An arginine in a loop near the N-terminus was the most distinctive residue of this site, offering a charged tip for hydrogen bonds and a long stem for packing. It belonged to the target, an ERCC4 domain-containing protein from Gemmataceae, and the binder was a nanobody. All structures and effects on binding described here were computed, not measured.

Target sequence: MPTERPVRFGATILTDNREQHPYAFAALRADKRQGGGPMLIETKTVCLNTGDYSLDGYADRVAVERKSLNDLFHTIGQARDRFERELERLSVMDTALVMIEADWLTIFTSPPKHSQLDPKVVFRSILAWVQRFPRVHWFPAPDRQFAEATTFRFLERFHREREREQHEKGKR

Starting nanobody: QVQLQESGGGLVQPGGSLRLSCAASGSIASIQYLGWYRQPPGKQREWVATIADNGVTFYADSVKGRFAISRDNAKNTVYLQMNDLKPEDTAVYYCNAWQGLVESWGQGTQVTVSS

Predicted starting complex, target first:
Amino acid sequence: MPTERPVRFGATILTDNREQHPYAFAALRADKRQGGGPMLIETKTVCLNTGDYSLDGYADRVAVERKSLNDLFHTIGQARDRFERELERLSVMDTALVMIEADWLTIFTSPPKHSQLDPKVVFRSILAWVQRFPRVHWFPAPDRQFAEATTFRFLERFHREREREQHEKGKR
Amino acid sequence: QVQLQESGGGLVQPGGSLRLSCAASGSIASIQYLGWYRQPPGKQREWVATIADNGVTFYADSVKGRFAISRDNAKNTVYLQMNDLKPEDTAVYYCNAWQGLVESWGQGTQVTVSS
Repeated sequence: MPTERPVRFGATILTDNREQHPYAFAALRADKRQGGGPMLIETKTVCLNTGDYSLDGYADRVAVERKSLNDLFHTIGQARDRFERELERLSVMDTALVMIEADWLTIFTSPPKHSQLDPKVVFRSILAWVQRFPRVHWFPAPDRQFAEATTFRFLERFHREREREQHEKGKR
Repeated sequence: QVQLQESGGGLVQPGGSLRLSCAASGSIASIQYLGWYRQPPGKQREWVATIADNGVTFYADSVKGRFAISRDNAKNTVYLQMNDLKPEDTAVYYCNAWQGLVESWGQGTQVTVSS
């Protein structure tokens, strides 16, 4: 029978210690196929070389870079060269995600109050970076709650694939 | 690995209240998930309630509105306030901690609801 029982994620999510407002991952639910109960997610704060979130044991292979709407516009308008070096570091990983805490509608219709950057520049920059760094994926999310959930599911998928690979190697 | 000790079980009449305590051998402030499970006679252990380190709580449907989980980090103690108790709540109640991908369990305390 399906149960409402908590489901435990089998790895620890690493959070960078410079993340001022980190995701807690404390209100997520398991899939209905697992009973829809609480998803229990261990987190650990460390100094990450690259990205804002990763997995323990995989910090050099997977990362999530979190960008608020304000961070995104500031980055492209005022810190582009530094961010391109970050993208270069992300690009050598197995996979990486830039998680934007705003969707495209918000980016175009409600840009940051104190930014004079044209949203078309943001759009064109991301298109260029998608082509230049194909292993760095981009995900505009409608809000922070959605972005938090997507960050978890991205890392969960990566971990599940690594477990499958290790199981197959153990059979050989 | 934290050691857990439950207390506060006993015999209570239907409709009564009971407060379970779970004392930890060390700090619980860094433990992300603490919870209560129960094992009714002849049945599998079932989940009752969980509390995260940010205070978010989760309850099994059968206890919602009647039970309240809380944590006191200063006393390194987890509580389960049980109100409006029913015979179906009769079970051994276990405290649980999940830290470092390792579960820790207490020894259990018996709760018997009988008229």

Numbering ran sequentially along each chain, without an antibody scheme. At the start, the arginine, R8, formed a salt bridge with binder E103, hydrogen-bonded to binder Y37 and lay against binder W98. In CDR1, Y33 rested on target L40 and I41, and Q32 hydrogen-bonded to target T43. Binder L101 covered target G10 and A11, while framework W47 lay along target E4, R5, P6 and P38. Each mutant was built on the best design so far, the baseline, and compared with it.

F58L+Y59N ranked worse, leaving the starting design as the baseline. In CDR2, F58 had spanned target R29 and P38, whereas leucine reached only P38. Position 59 grazed target E4 with either residue. Binder V56 gained target A26, but W47 lost target R5. The missing aromatic face was a plausible cost, although the swaps were not separated.

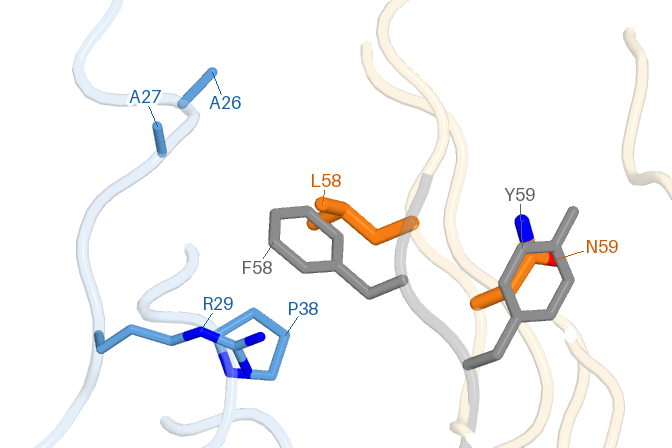
F58L+Y59N near target A26, A27, R29 and P38, with old side chains gray, new ones orange and target residues blue. Here and below, any dashes link polar atoms that lie close in one sampled model; the text goes by what most predictions agree on, which may be fewer bonds.

Y33D+L101M+E103Q was predicted to impair binding severely and yielded no reliable complex. The swaps removed the ring over target L40 and I41, altered the leucine over target G10 and A11, and neutralized the salt-bridge partner of R8. Any of these could have been responsible.

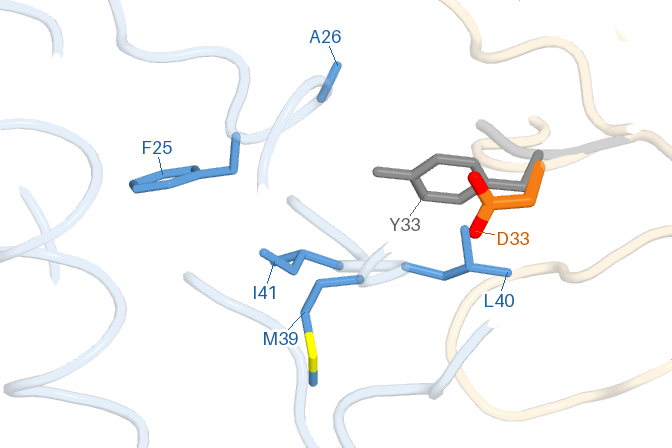
Y33D laid onto the earlier pose, beside target F25, A26, M39, L40 and I41.

For Y33N+D53N the predicted effect was positive, and this mutant became the baseline. Asparagine 33 kept contact with target L40 but gave up the tyrosine's packing and backbone hydrogen bond at I41. Binder Q32 left target E42 and T43 and bonded to the backbone of target A24. Position 53, in CDR2, had no lasting contact before or after. Removing its negative charge may have helped, but the contacts did not explain the gain.

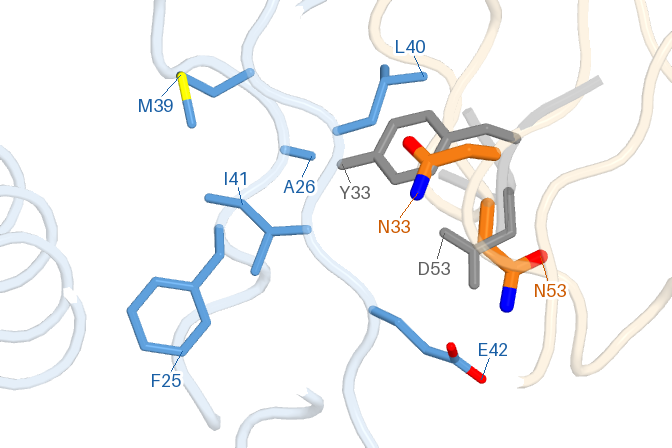
Y33N+D53N with target F25, A26 and M39 through E42.

F58Y+Q99R+L101K ranked far worse, and the model could not place it with confidence. F58 had lain against target A27, R29 and P38, Q99 had skimmed target E42, and L101 had covered G10 and A11 while its backbone bonded to E42. Adding positive charges to CDR3, which also had to accommodate R8, may have been unfavorable.

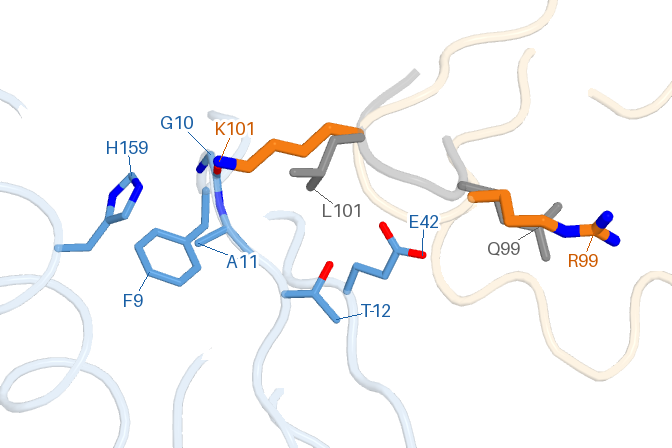
L101K+Q99R laid onto the earlier pose, near target F9 through T12, E42 and H159.

Y59E+L101V was also predicted to be highly damaging, with no dependable pose. Glutamate placed a negative charge near target E4, which Y59 had only brushed. Valine, shorter than leucine, may have fallen short of target G10 and A11. Neither explanation was tested separately.

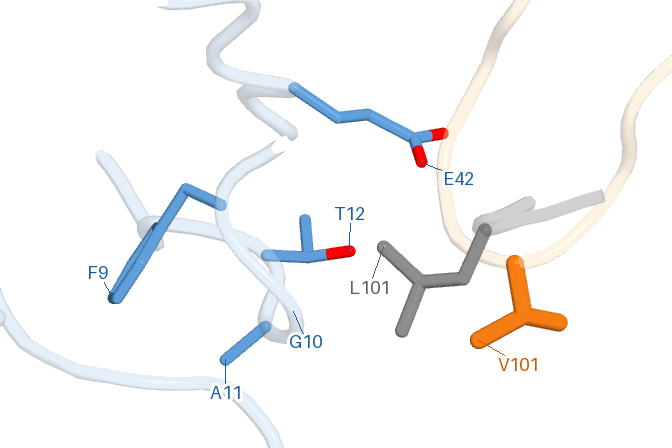
L101V laid onto the earlier pose, beside target F9, G10, A11, T12 and E42.

N33I alone ranked far below the baseline and gave no credible complex. Since N33 sat against target L40, a hydrophobic replacement might have seemed suitable. Isoleucine, however, branches close to the backbone and has no polar group, so it perhaps fitted poorly where both asparagine and tyrosine had been accommodated.

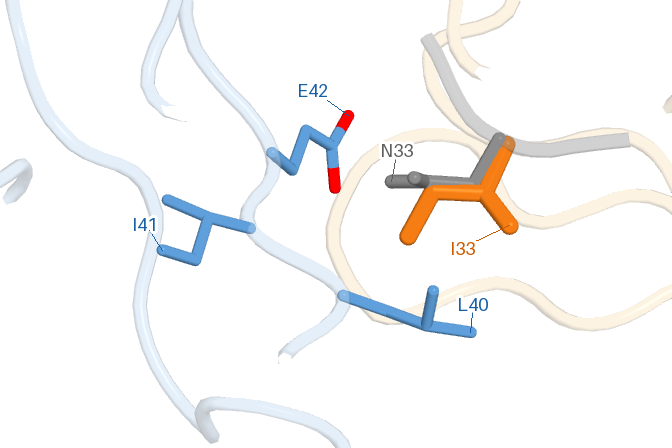
N33I laid onto the earlier pose, facing target L40, I41 and E42.

The predicted effect of Q32V was strongly negative, and the binder's placement became uncertain. Glutamine had hydrogen-bonded to the backbone of target A24, which a valine side chain cannot do. This single swap suggested that polar reach mattered at this CDR1 position.

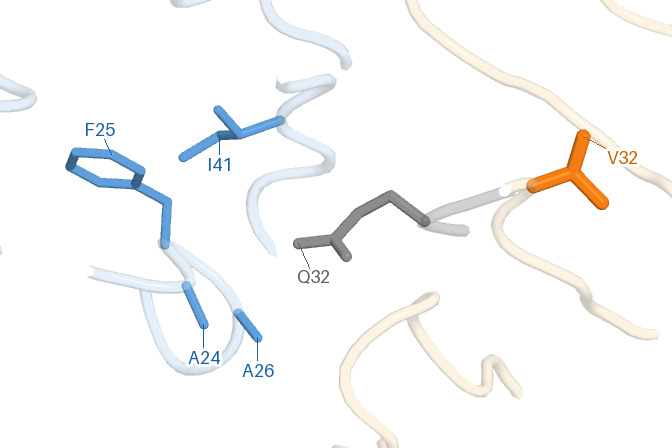
Q32V laid onto the earlier pose, near target A24, F25, A26 and I41.

N54T+W98M ranked much worse, and the nanobody docked differently. N54 had lightly touched target A24 and A26, but T54 packed against and hydrogen-bonded to target E42. W98 had rested on target R8 and L40, while methionine found no stable partner. The broad indole, suited to both an arginine and a leucine, may have helped hold the original orientation.

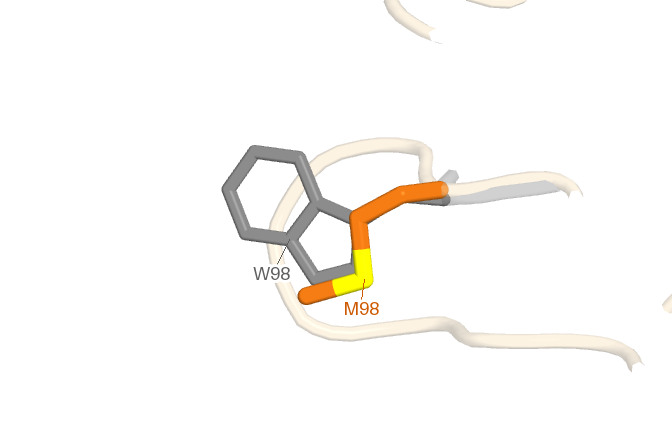
W98M, with the old binder laid onto the new pose and no target residue close enough to draw.

L101M by itself was predicted to impair binding greatly. Methionine retained target G10 but lost A11 and the backbone bond to E42. Binder Q32 gained bonds to target I41 and T43, yet R8 lost its hydrogen bond to Y37 and its packing with E103. Leucine's branched tip apparently helped seat the binder, so even a conservative swap was felt elsewhere in the interface.

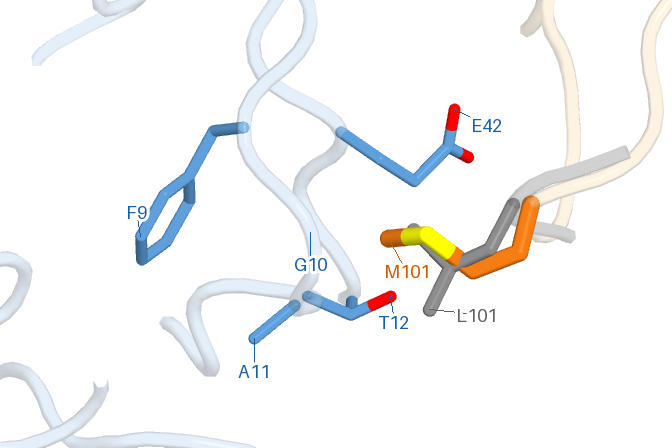
L101M against target F9, G10, A11, T12 and E42.

Q99L ranked far worse. Both glutamine and leucine made only glancing contact with target E42, so the contacts did not account for the drop. An effect on the shape or solvation of CDR3 was one possibility.

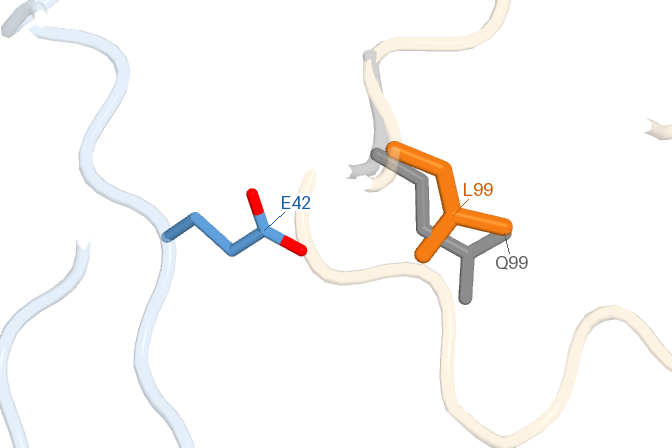
Q99L beside target E42.

A52G+V56L+L101F was predicted to be very damaging, and it changed the binding pose. In CDR2, A52 had touched target A26, and V56 both A26 and A27. Afterwards G52 grazed R8, L56 met target E42, and F101 had moved to target D31, R33 and Q34. These contacts reflected a displaced binder and could not identify the swap at fault.

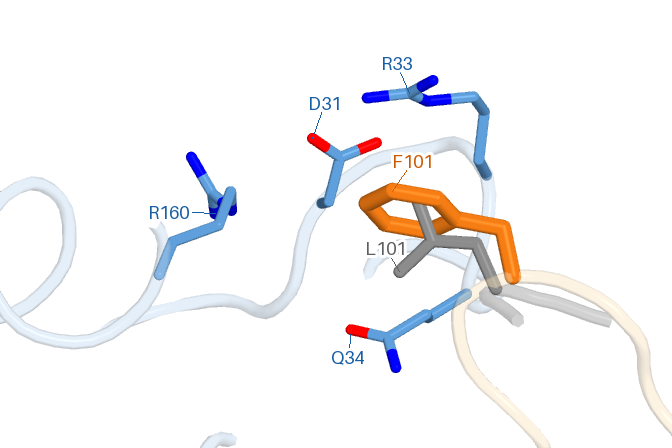
L101F, with the old binder laid onto the new pose, near target D31, R33, Q34 and R160.

N33Y+G100N+E103D ranked better and was carried forward as the baseline. The restored tyrosine lay across target L40 and I41 and hydrogen-bonded to the backbones of F25 and I41, using both its nonpolar and polar character. Binder Q32 regained its bonds to target T43. N100 preserved glycine's backbone bond to target E42, and the shorter D103 kept the salt bridge to R8 without the packing. The richer CDR1 contacts offered a likely explanation, but no swap could be credited alone.

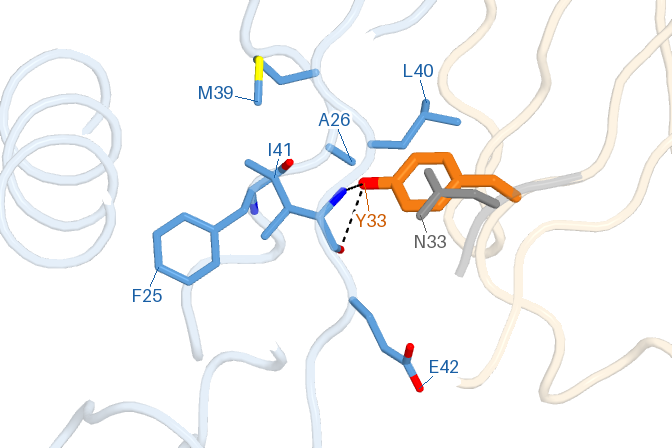
N33Y among target F25, A26 and M39 through E42.

With Q32E+V56M, the predicted effect was sharply negative. Q32 had packed against target E42 and bonded to T43, whereas glutamate only skirted I41 and E42. It lacked the amide's hydrogen-bond donor and was probably repelled by E42. M56 made fuller contact with target A26 and A27 than valine had, but the pair still fared poorly.

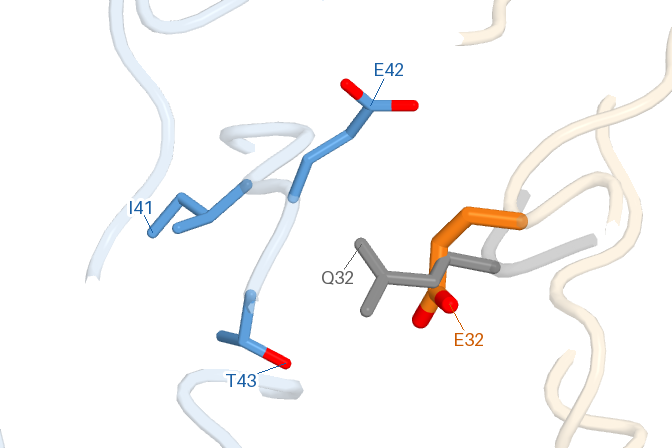
Q32E near target I41, E42 and T43.

L101P ranked worse than the baseline. Proline, which has no backbone NH, lost the bond to target E42 along with the packing on G10 and A11. Binder N100 gained a hydrogen bond to E42, but Q32 let go of target T43 and Y33 slipped off target I41. Once again, leucine seemed to support contacts beyond its own.

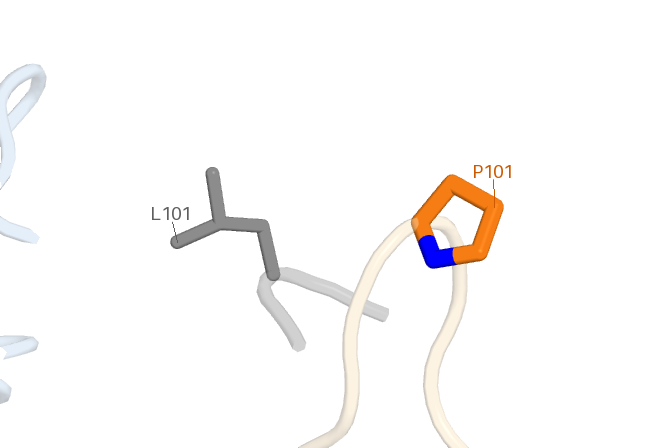
L101P, with the old binder laid onto the new pose and no target residue within drawing distance.

Q32H+N96R+D103W was predicted to damage binding heavily, and no trustworthy pose emerged. Q32 had bonded to target T43, while in CDR3 N96 had hydrogen-bonded to R8 and D103 had paired with its charge. Removing the acid and adding an arginine nearby probably made this pocket inhospitable to R8, although the histidine could also have contributed.

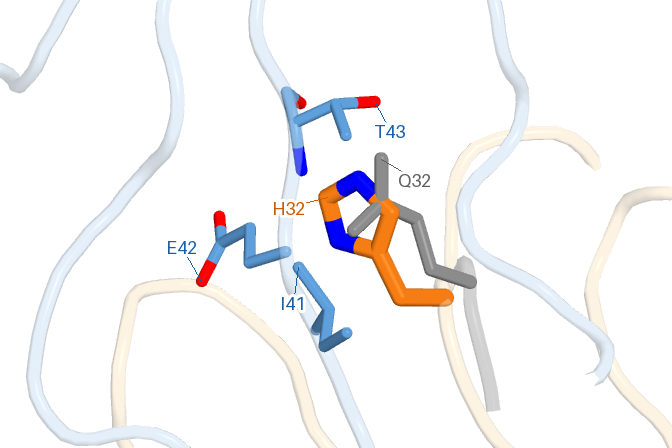
Q32H laid onto the earlier pose, beside target I41, E42 and T43.

N54P was predicted to be advantageous and became the new baseline. Asparagine had brushed target A24 and A26, proline brushed only A26, and binder L101 lost its backbone bond to target E42. The contacts therefore gave no reason for the improvement. Proline may have stiffened CDR2 in a useful conformation.

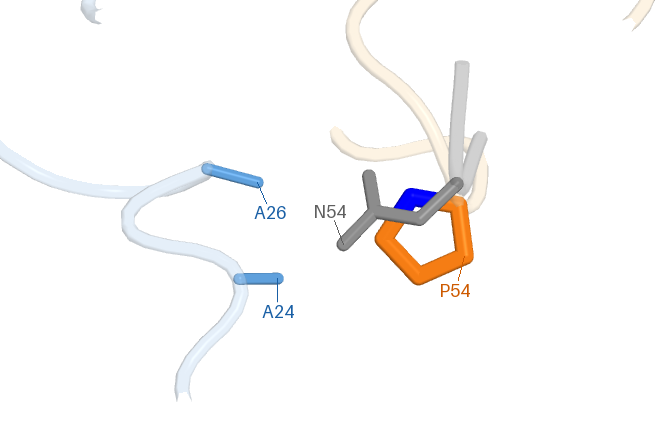
N54P near target A24 and A26.

Y59V was predicted to be tolerated, with essentially no change, so the baseline stayed. Valine grazed target E4 just as tyrosine had, suggesting that the ring contributed little at this edge of the interface.

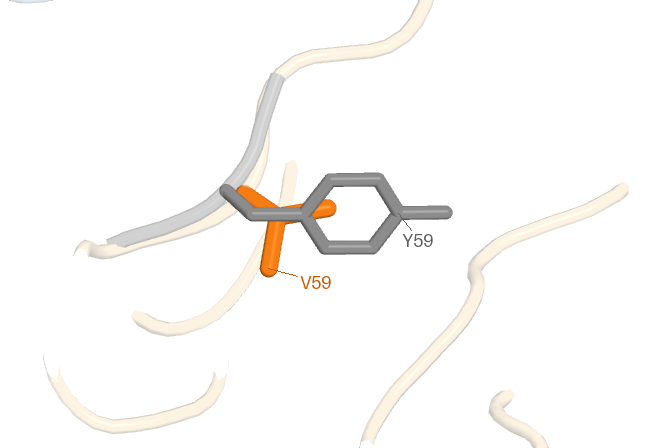
Y59V, with no target residue close enough to draw.

Y59F ranked about level with the baseline and was not adopted. Removing the hydroxyl left the faint contact with target E4 unchanged, again consistent with a peripheral position.

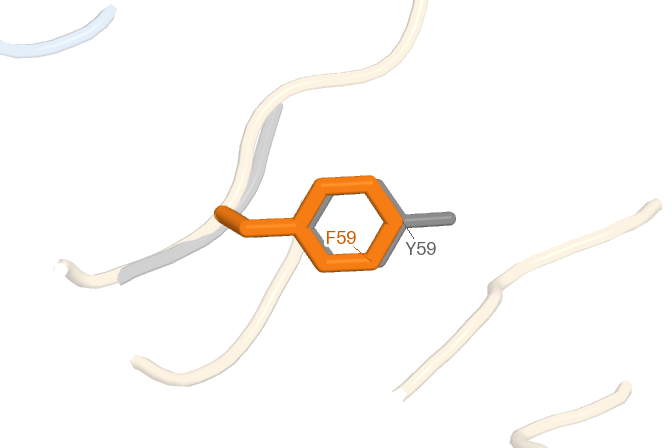
Y59F, with no target residue near enough to be shown.

The best design overall was the N54P mutant, which ranked far better than the start and had a confidently predicted interface. It carried D53N+N54P+G100N+E103D, with position 33 back at tyrosine.

Final nanobody: QVQLQESGGGLVQPGGSLRLSCAASGSIASIQYLGWYRQPPGKQREWVATIANPGVTFYADSVKGRFAISRDNAKNTVYLQMNDLKPEDTAVYYCNAWQNLVDSWGQGTQVTVSS

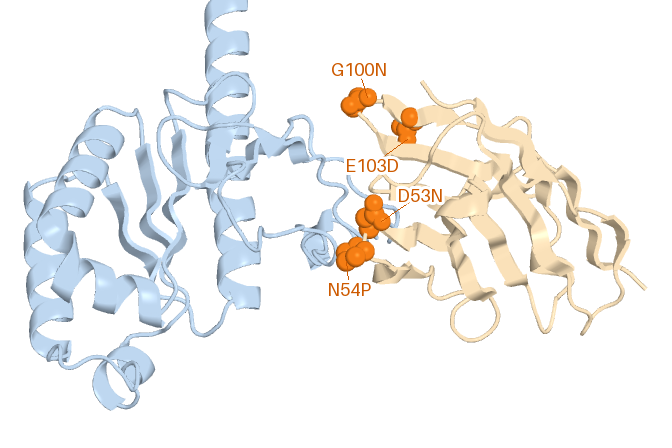
The whole final complex, with the target pale blue, the binder pale orange and side chains that differ from the start as orange spheres.

Taken together, the predictions favored a binder that surrounded target R8 with an acid at 103, a hydrogen-bonding Y37 and the broad ring of W98. They favored leucine at 101 over target G10 and A11, and a backbone hydrogen bond from position 100 to target E42. Tyrosine at 33 suited target L40, I41 and the nearby backbone, although asparagine was also accommodated. W47 and F58 supplied aromatic surfaces around target P38, with V56 against target A27 and D61 meeting target E4 despite their like charges. Glutamine was preferred at 32 and 99, even though neither was a steady contact in the final model. Proline was favored at 54, and position 59 accepted valine or phenylalanine.

The predictions argued most directly against methionine or proline at 101, isoleucine at 33, valine at 32 and leucine at 99. Less certainly, because these swaps came in groups, they disfavored losing the rings at 58 and 98, removing the acid at 103, adding positive charge to CDR3, or placing a new acid beside target E42 or E4.